# Fitting a minibinder to a mixed surface on an RNase III domain

A surface that mixes oily and polar side chains poses an awkward problem. Covering the oily ones is favorable, but burying their polar neighbors costs energy unless new hydrogen bonds replace those made with water. Our target, an RNase III domain-containing protein from Bipolaris, has such a site, with phenylalanine, leucine and isoleucine set among glutamines, serines and a lysine.

The target sequence: MAAGPPEYITSLQNDLDYHFANIRLLVEALRAPGAGCNTQNNFQDPDGYRRLSQLGESVIHLVIADEGYIKGHQRATVSFESQSVTQRALTCANRINLSECISTNLSQQGTPPSIKMITQSMMALCAAIYIDCGRDIIRLKSALHHIDFIENVDYTNADMENCS

The starting design, a 78-residue helical minibinder: SQEELDERMMALFNKALAKSDIDMTVADLEKFKQDPESFSAAREVFRKYQDGESEEDVLKMFQDVARAFMAKLARQSQ

This is the structural model for those sequences.
Amino acid sequence: MAAGPPEYITSLQNDLDYHFANIRLLVEALRAPGAGCNTQNNFQDPDGYRRLSQLGESVIHLVIADEGYIKGHQRATVSFESQSVTQRALTCANRINLSECISTNLSQQGTPPSIKMITQSMMALCAAIYIDCGRDIIRLKSALHHIDFIENVDYTNADMENCS
Amino acid sequence: SQEELDERMMALFNKALAKSDIDMTVADLEKFKQDPESFSAAREVFRKYQDGESEEDVLKMFQDVARAFMAKLARQSQ
């Protein structure tokens, strides 16, 4: 092998504790819309990570609902966790230095990515893992738990006692 | 506690940013949290949410607060 993958790709997989069988999924999850349109023989989707991000959002909410049902959480608890997805995506992305890995178009180079870009790339990364692992929800949950994207939250009755 | 309420507010605020075209970075968000005028405006929006305003309307109001802050930030850098 002449050269290994870029250092940030290796570091990111180590931080995820997940190694992609299809690395193109990881690369797609890191491409902001409009980034990397090669004018030569490479065909790249101008949407970048947007399709993966759409899938990732659906799958994350499925995971949250499924975990809540299995653990016997009330509907209000599951709703609260769903409202926190963007915040958890930002926290997780910071932990794994995702901002440094996002590819942007020329007009955005040198500018830190926005909250929206970080969030969408993080959701796309979750979808990439989901697809790459064979669309196995149980295996996806394990990976998401490892990076603290989805917490095992044991809400007590005291924690849920906002007067009804 | 007020800390818990602020945390819930910021989760919705970040959701509003994610659903918008507002180009606010993590660094901008930290400045927003330390700006008393802007943070107070966000708390007023969150009170409306607690009083029964729909999430959809509240997210739009958070977007307005964020746009006002970004405009303020842009003027200060000139």

Every structure and outcome here is a computational prediction, with no experimental measurement behind it. Each trial mutates the working design, meaning the best so far, and is compared with it.

## The binder's helix 4 and loop

Trial 1 changes the binder's Glu55 to Arg, which is predicted to be deleterious. Glu55, on helix 4, hydrogen bonds to the target's Gln83, whereas the Arg variant has no reliable modelled placement on the target. The reversed charge or longer side chain may be responsible, and Glu55 stays.

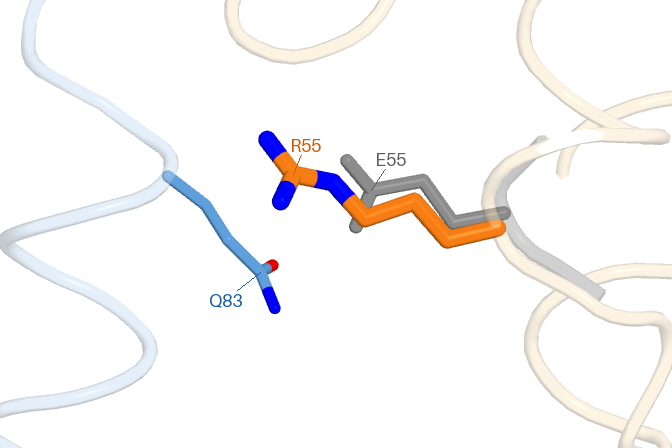
Glu55 to Arg near Gln83, with the old side chain in gray, the new one in orange and target residues in blue. Each close-up shows one of several predicted models, with close polar atoms joined by dashes; the text goes by what most predictions agree on, which may be fewer bonds.

Trial 2 pairs Glu7 to Asn, on helix 1, with Ile22 to Val, in the following loop, and comes out ahead in the prediction. Neither position touches the target consistently, before or after, and the binder's Asp21 loses its salt bridge to the target's Lys116. The contacts do not explain the gain or say which mutation supplies it. Both enter the working design.

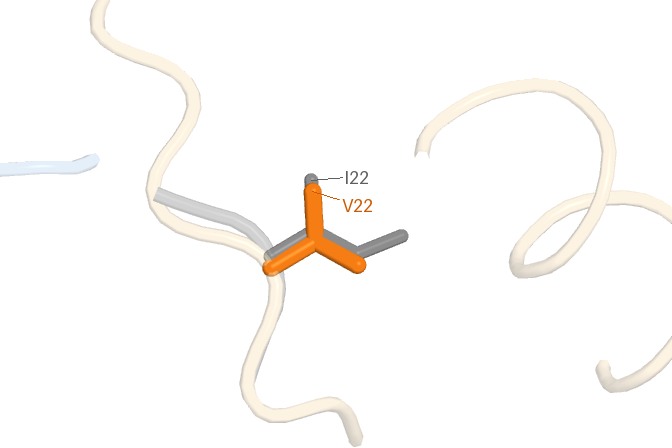
Ile22 to Val, with no target residue close enough to be drawn.

## The face of helix 1

In trial 3, Ala18 to Ser is predicted to be neutral. Ala18 rests against the target's Thr119, while Ser instead makes a hydrogen bond involving the backbone with the target's Gln120. One small side chain seems about as suitable as the other, and Ala is retained.

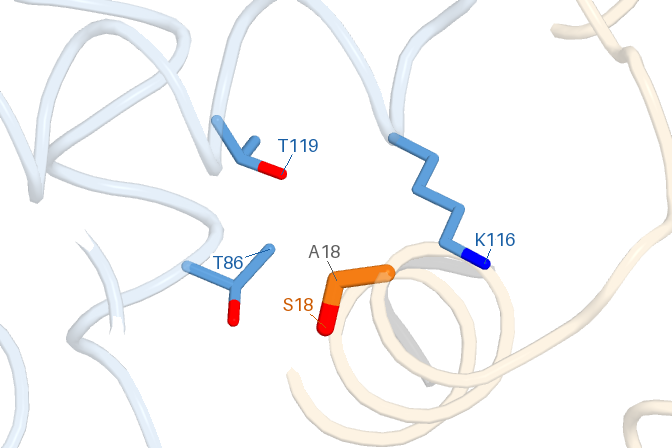
Ala18 to Ser, with the target's Thr86, Lys116 and Thr119.

Lys15 to Leu, trial 4, is predicted to be beneficial. The lysine only grazes the target's Gln83 and Thr86, but leucine settles against Gln83. Glutamine has a hydrocarbon stretch beneath its polar tip, and leucine plausibly covers it without bringing a charge to the interface. Leu15 is carried forward.

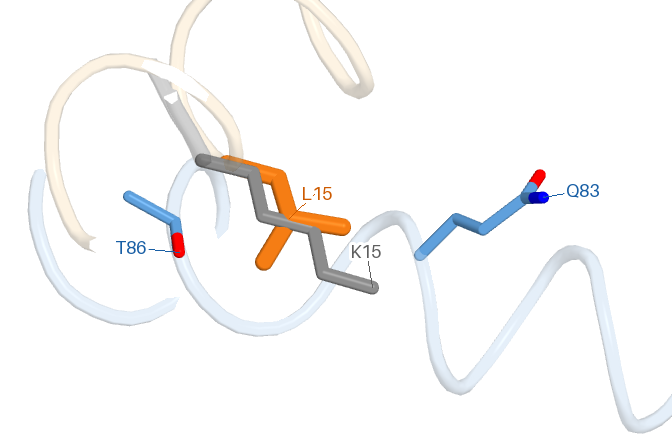
Lys15 to Leu, beside the target's Gln83 and Thr86.

Trial 5 takes the new Leu15 to Tyr and comes out level in the prediction. The ring keeps the contact with the target's Gln83 and reaches its Val85, while the binder's Leu17 loses contact with the target's Ile115. There appears to be room for a larger side chain but no net reward, so Leu15 remains.

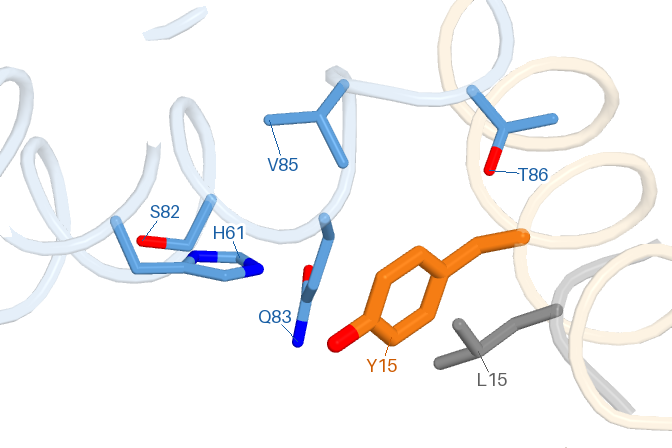
Leu15 to Tyr, with the target's His61, Ser82, Gln83, Val85 and Thr86.

Trial 6 combines Ala11 to Val with Asp21 to Ala, and the pair comes out behind in the prediction. Ala11 lies against the target's Ser84 and has a backbone hydrogen bond with its Gln87. Val contacts Ser84 and Gln83 but lacks that bond. In the loop, Ala21 gives up Asp21's faint contact with the target's Lys116. A branched side chain may crowd the helix at position 11, though either mutation could be responsible. Neither is kept.

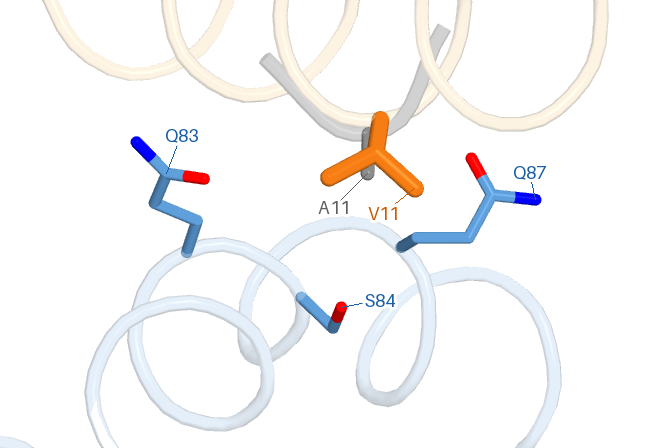
Ala11 to Val, next to the target's Gln83, Ser84 and Gln87.

## Around the target's Ile115 and Lys116

Together, Leu17 to Glu and Ser20 to Gln are predicted to be deleterious in trial 7. Glu17 still lies against the target's Ile115, but now offers a charge to an oily partner. Ser20, in the binder's loop, has a backbone hydrogen bond with the target's Lys116, which Gln merely brushes. Either change could outweigh the new packing between the binder's Met24 and Ile115, and both are dropped.

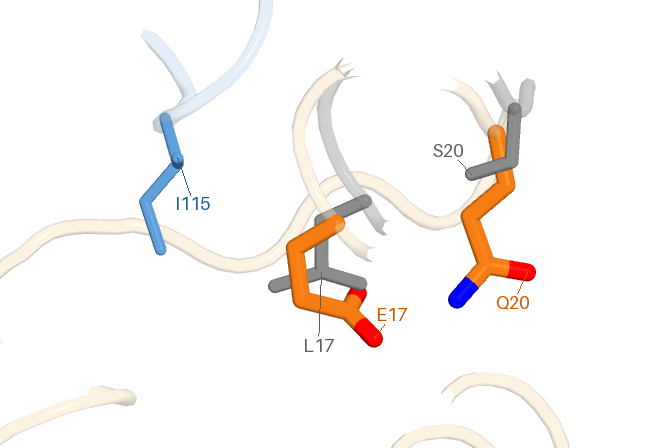
Leu17 to Glu and Ser20 to Gln, with the target's Ile115.

Trial 8, Ala18 to Asp, comes out far behind in the prediction. In the current working design, Ala18 sits against the target's Thr86. Asp forms a hydrogen bond with the target's Thr119 and a backbone one with its Lys116, but also lands near its Glu57, and the binder's Leu17 slips off Ile115. Since uncharged Ser was tolerated here, repulsion between the two acids is a likely cause. Ala18 stays.

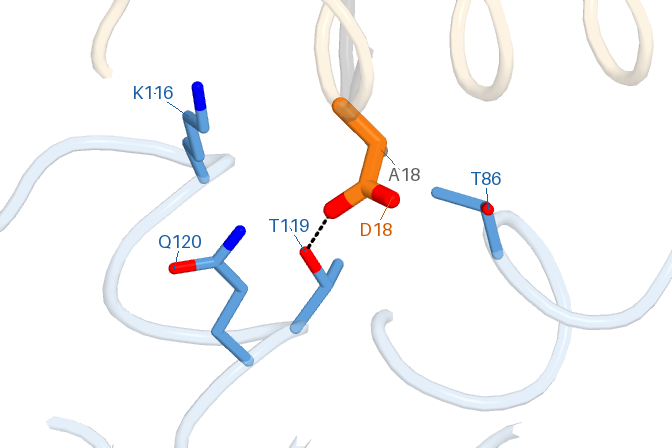
Ala18 to Asp, among the target's Thr86, Lys116, Thr119 and Gln120.

Trial 9 changes Leu29 to Ile on helix 2, and is predicted to be strongly deleterious. Both isomers contact the target's Ile115, so the contacts alone offer no explanation. Isoleucine branches closer to the backbone, which might disturb the local fit or the binder's own helix. The working design keeps Leu29.

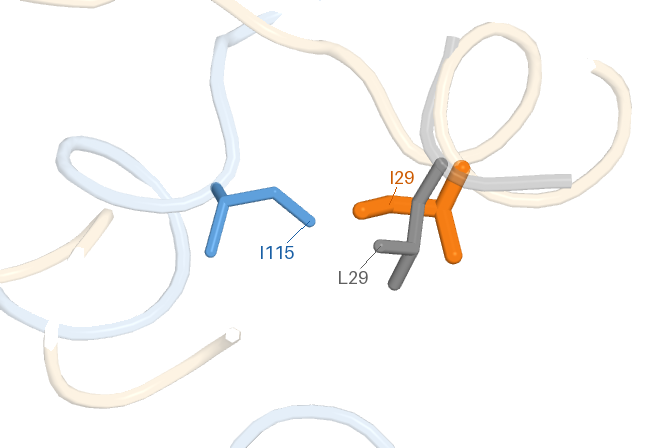
Leu29 to Ile, beside the target's Ile115.

## Helix 1 and the loop, from the target's Phe80 to Ile115

For trial 10, Met10 to Leu, the predicted effect is neutral. Each side chain makes only glancing contact with the target's Gln87, so this exchange of hydrophobic residues probably changes little at the interface. Met10 is retained.

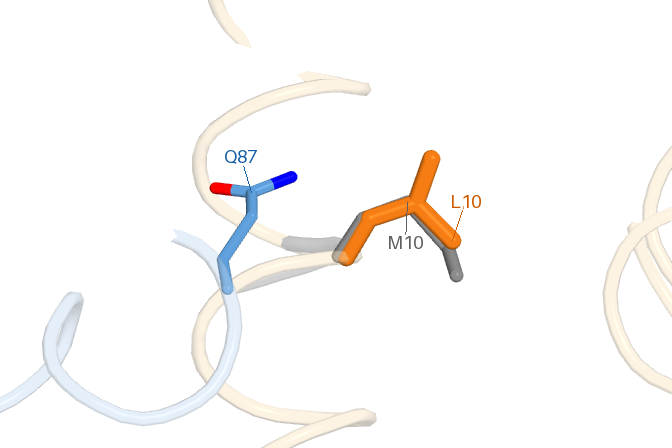
Met10 to Leu, near the target's Gln87.

Arg8 to Ile puts trial 11 far behind in the prediction. Arg8 lies against the target's Phe80, and with Ile the complex can no longer be modelled with confidence. Arginine can lay its long chain and flat, charged tip over an aromatic ring, something a short, branched residue probably cannot reproduce. Arg8 stays.

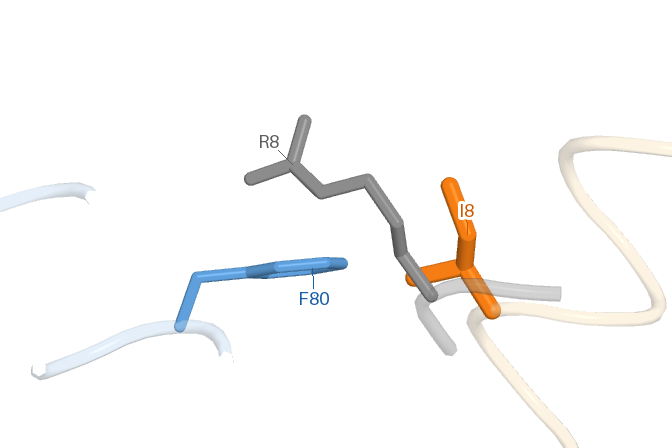
Arg8 to Ile, with the target's Phe80.

Trial 12 makes two mutations, Met10 to Gln and Thr25 to Leu, that are jointly predicted to be strongly deleterious. Beforehand, Met10 skims the target's Gln87 and Thr25, in the loop, rests on the target's Pro112. Afterward there is no trustworthy binding arrangement to inspect. Position 10 might need hydrophobic character, or the loop might need threonine's size and hydroxyl, but this trial cannot separate the two. Both are discarded.

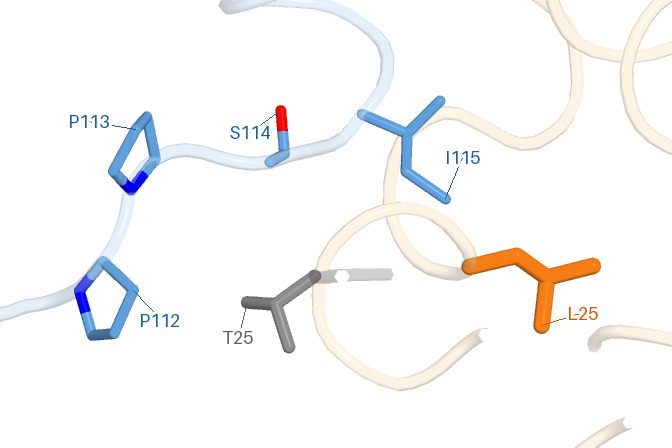
Thr25 to Leu, with the variant laid onto the earlier design's pose beside the target's Pro112, Pro113, Ser114 and Ile115.

In trial 13, Asn14 to Leu comes out ahead in the prediction. Asn14 contacts the target's Thr86 and Leu90, and leucine extends this to Gln87 and Ile115. A nonpolar side chain plausibly suits the space between the target's Leu90 and Ile115 better than an amide. Elsewhere, the binder's Asn7 gains backbone and side-chain hydrogen bonds with Gln87, and its Asp23 gains one with the target's Ser114, although Leu17 leaves Ile115. Leu14 joins the working design.

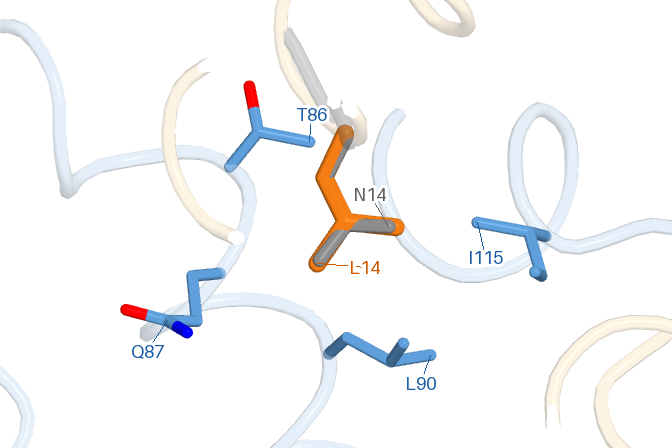
Asn14 to Leu, with the old binder laid onto the new pose beside the target's Thr86, Gln87, Leu90 and Ile115.

## The binder's helices 2 and 4

Trial 14 couples Val26 to Thr with Glu55 to Leu, a combination predicted to be neutral. On helix 2, Val and the similarly shaped Thr both sit at the fringe of the target's Leu90, Ile115 and Ile118. Leu55 trades the hydrogen bond with the target's Gln83 for a light touch. That bond may be dispensable, unless the two mutations offset each other. Neither is adopted.

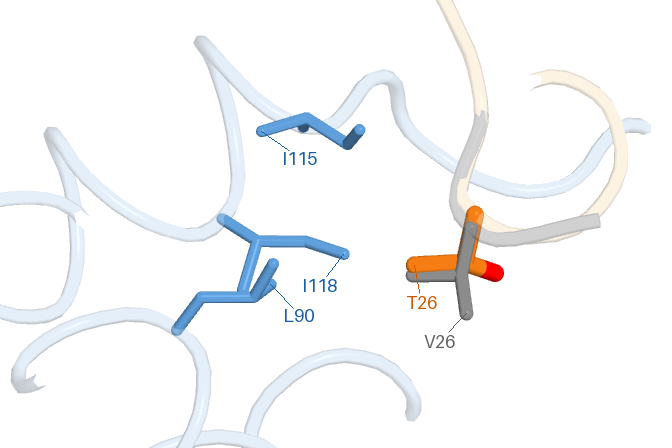
Val26 to Thr, near the target's Leu90, Ile115 and Ile118.

Glu55 to Met, in trial 15, comes out even in the prediction. Methionine lies against the target's Gln83 instead of hydrogen bonding to it. Packing can apparently stand in for the bond, which suggests that the earlier trouble with Arg came from its charge or bulk. Glu55 remains.

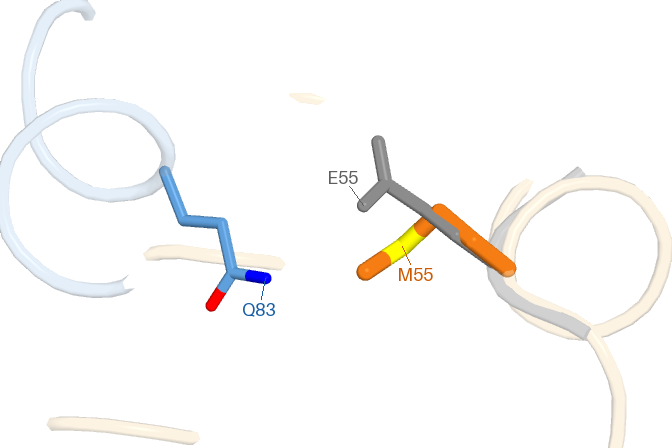
Glu55 to Met, beside the target's Gln83.

## The whole interface

The best design overall comes from trial 13 and carries Glu7 to Asn, Asn14 to Leu, Lys15 to Leu and Ile22 to Val. It comes out far ahead of the start in the prediction, with a confidently modelled interface.

Its sequence: SQEELDNRMMALFLLALAKSDVDMTVADLEKFKQDPESFSAAREVFRKYQDGESEEDVLKMFQDVARAFMAKLARQSQ

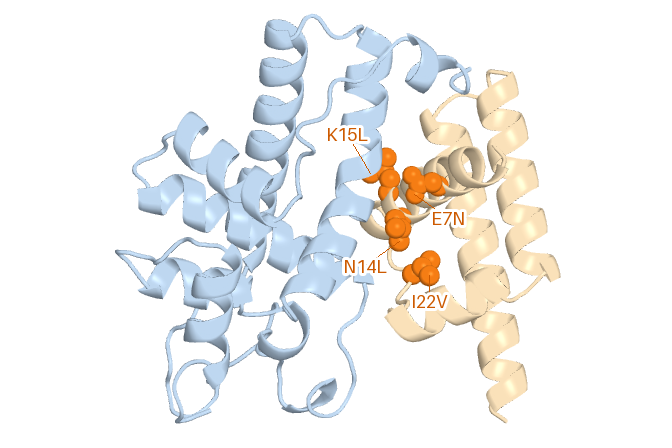
The final complex, with the target in pale blue, the binder in pale orange and side chains that differ from the start as orange spheres.

The predictions favor a binder whose first helix combines nonpolar packing with a few polar contacts. That means Arg8 against the target's Phe80 and Cys163, a small Ala11 against its Ser84 and Gln87, and Leu14 reaching from its Thr86 to Leu90 and Ile115. The binder's Asn7 hydrogen bonds to Gln87. Position 15 does better with Leu than Lys, and Tyr serves about as well as Leu, although Leu15 is not among the final model's main contacts.

The target's Gln83 is met by the binder's Leu12, Tyr49 and Glu55, where Met is also tolerated. At the other end, the binder's loop residues Ser20, Asp23 and Met24 hydrogen bond to the target's Lys116, Ser114 and Ile115 respectively, largely through the backbone, while the binder's Leu29 covers Ile115.

The predictions favor keeping binder position 18 small and uncharged, and avoiding Asp there, Arg at 55, and Ile at 8 or 29. They also count against three pairs whose members were never tested separately: Val11 with Ala21, Glu17 with Gln20, and Gln10 with Leu25.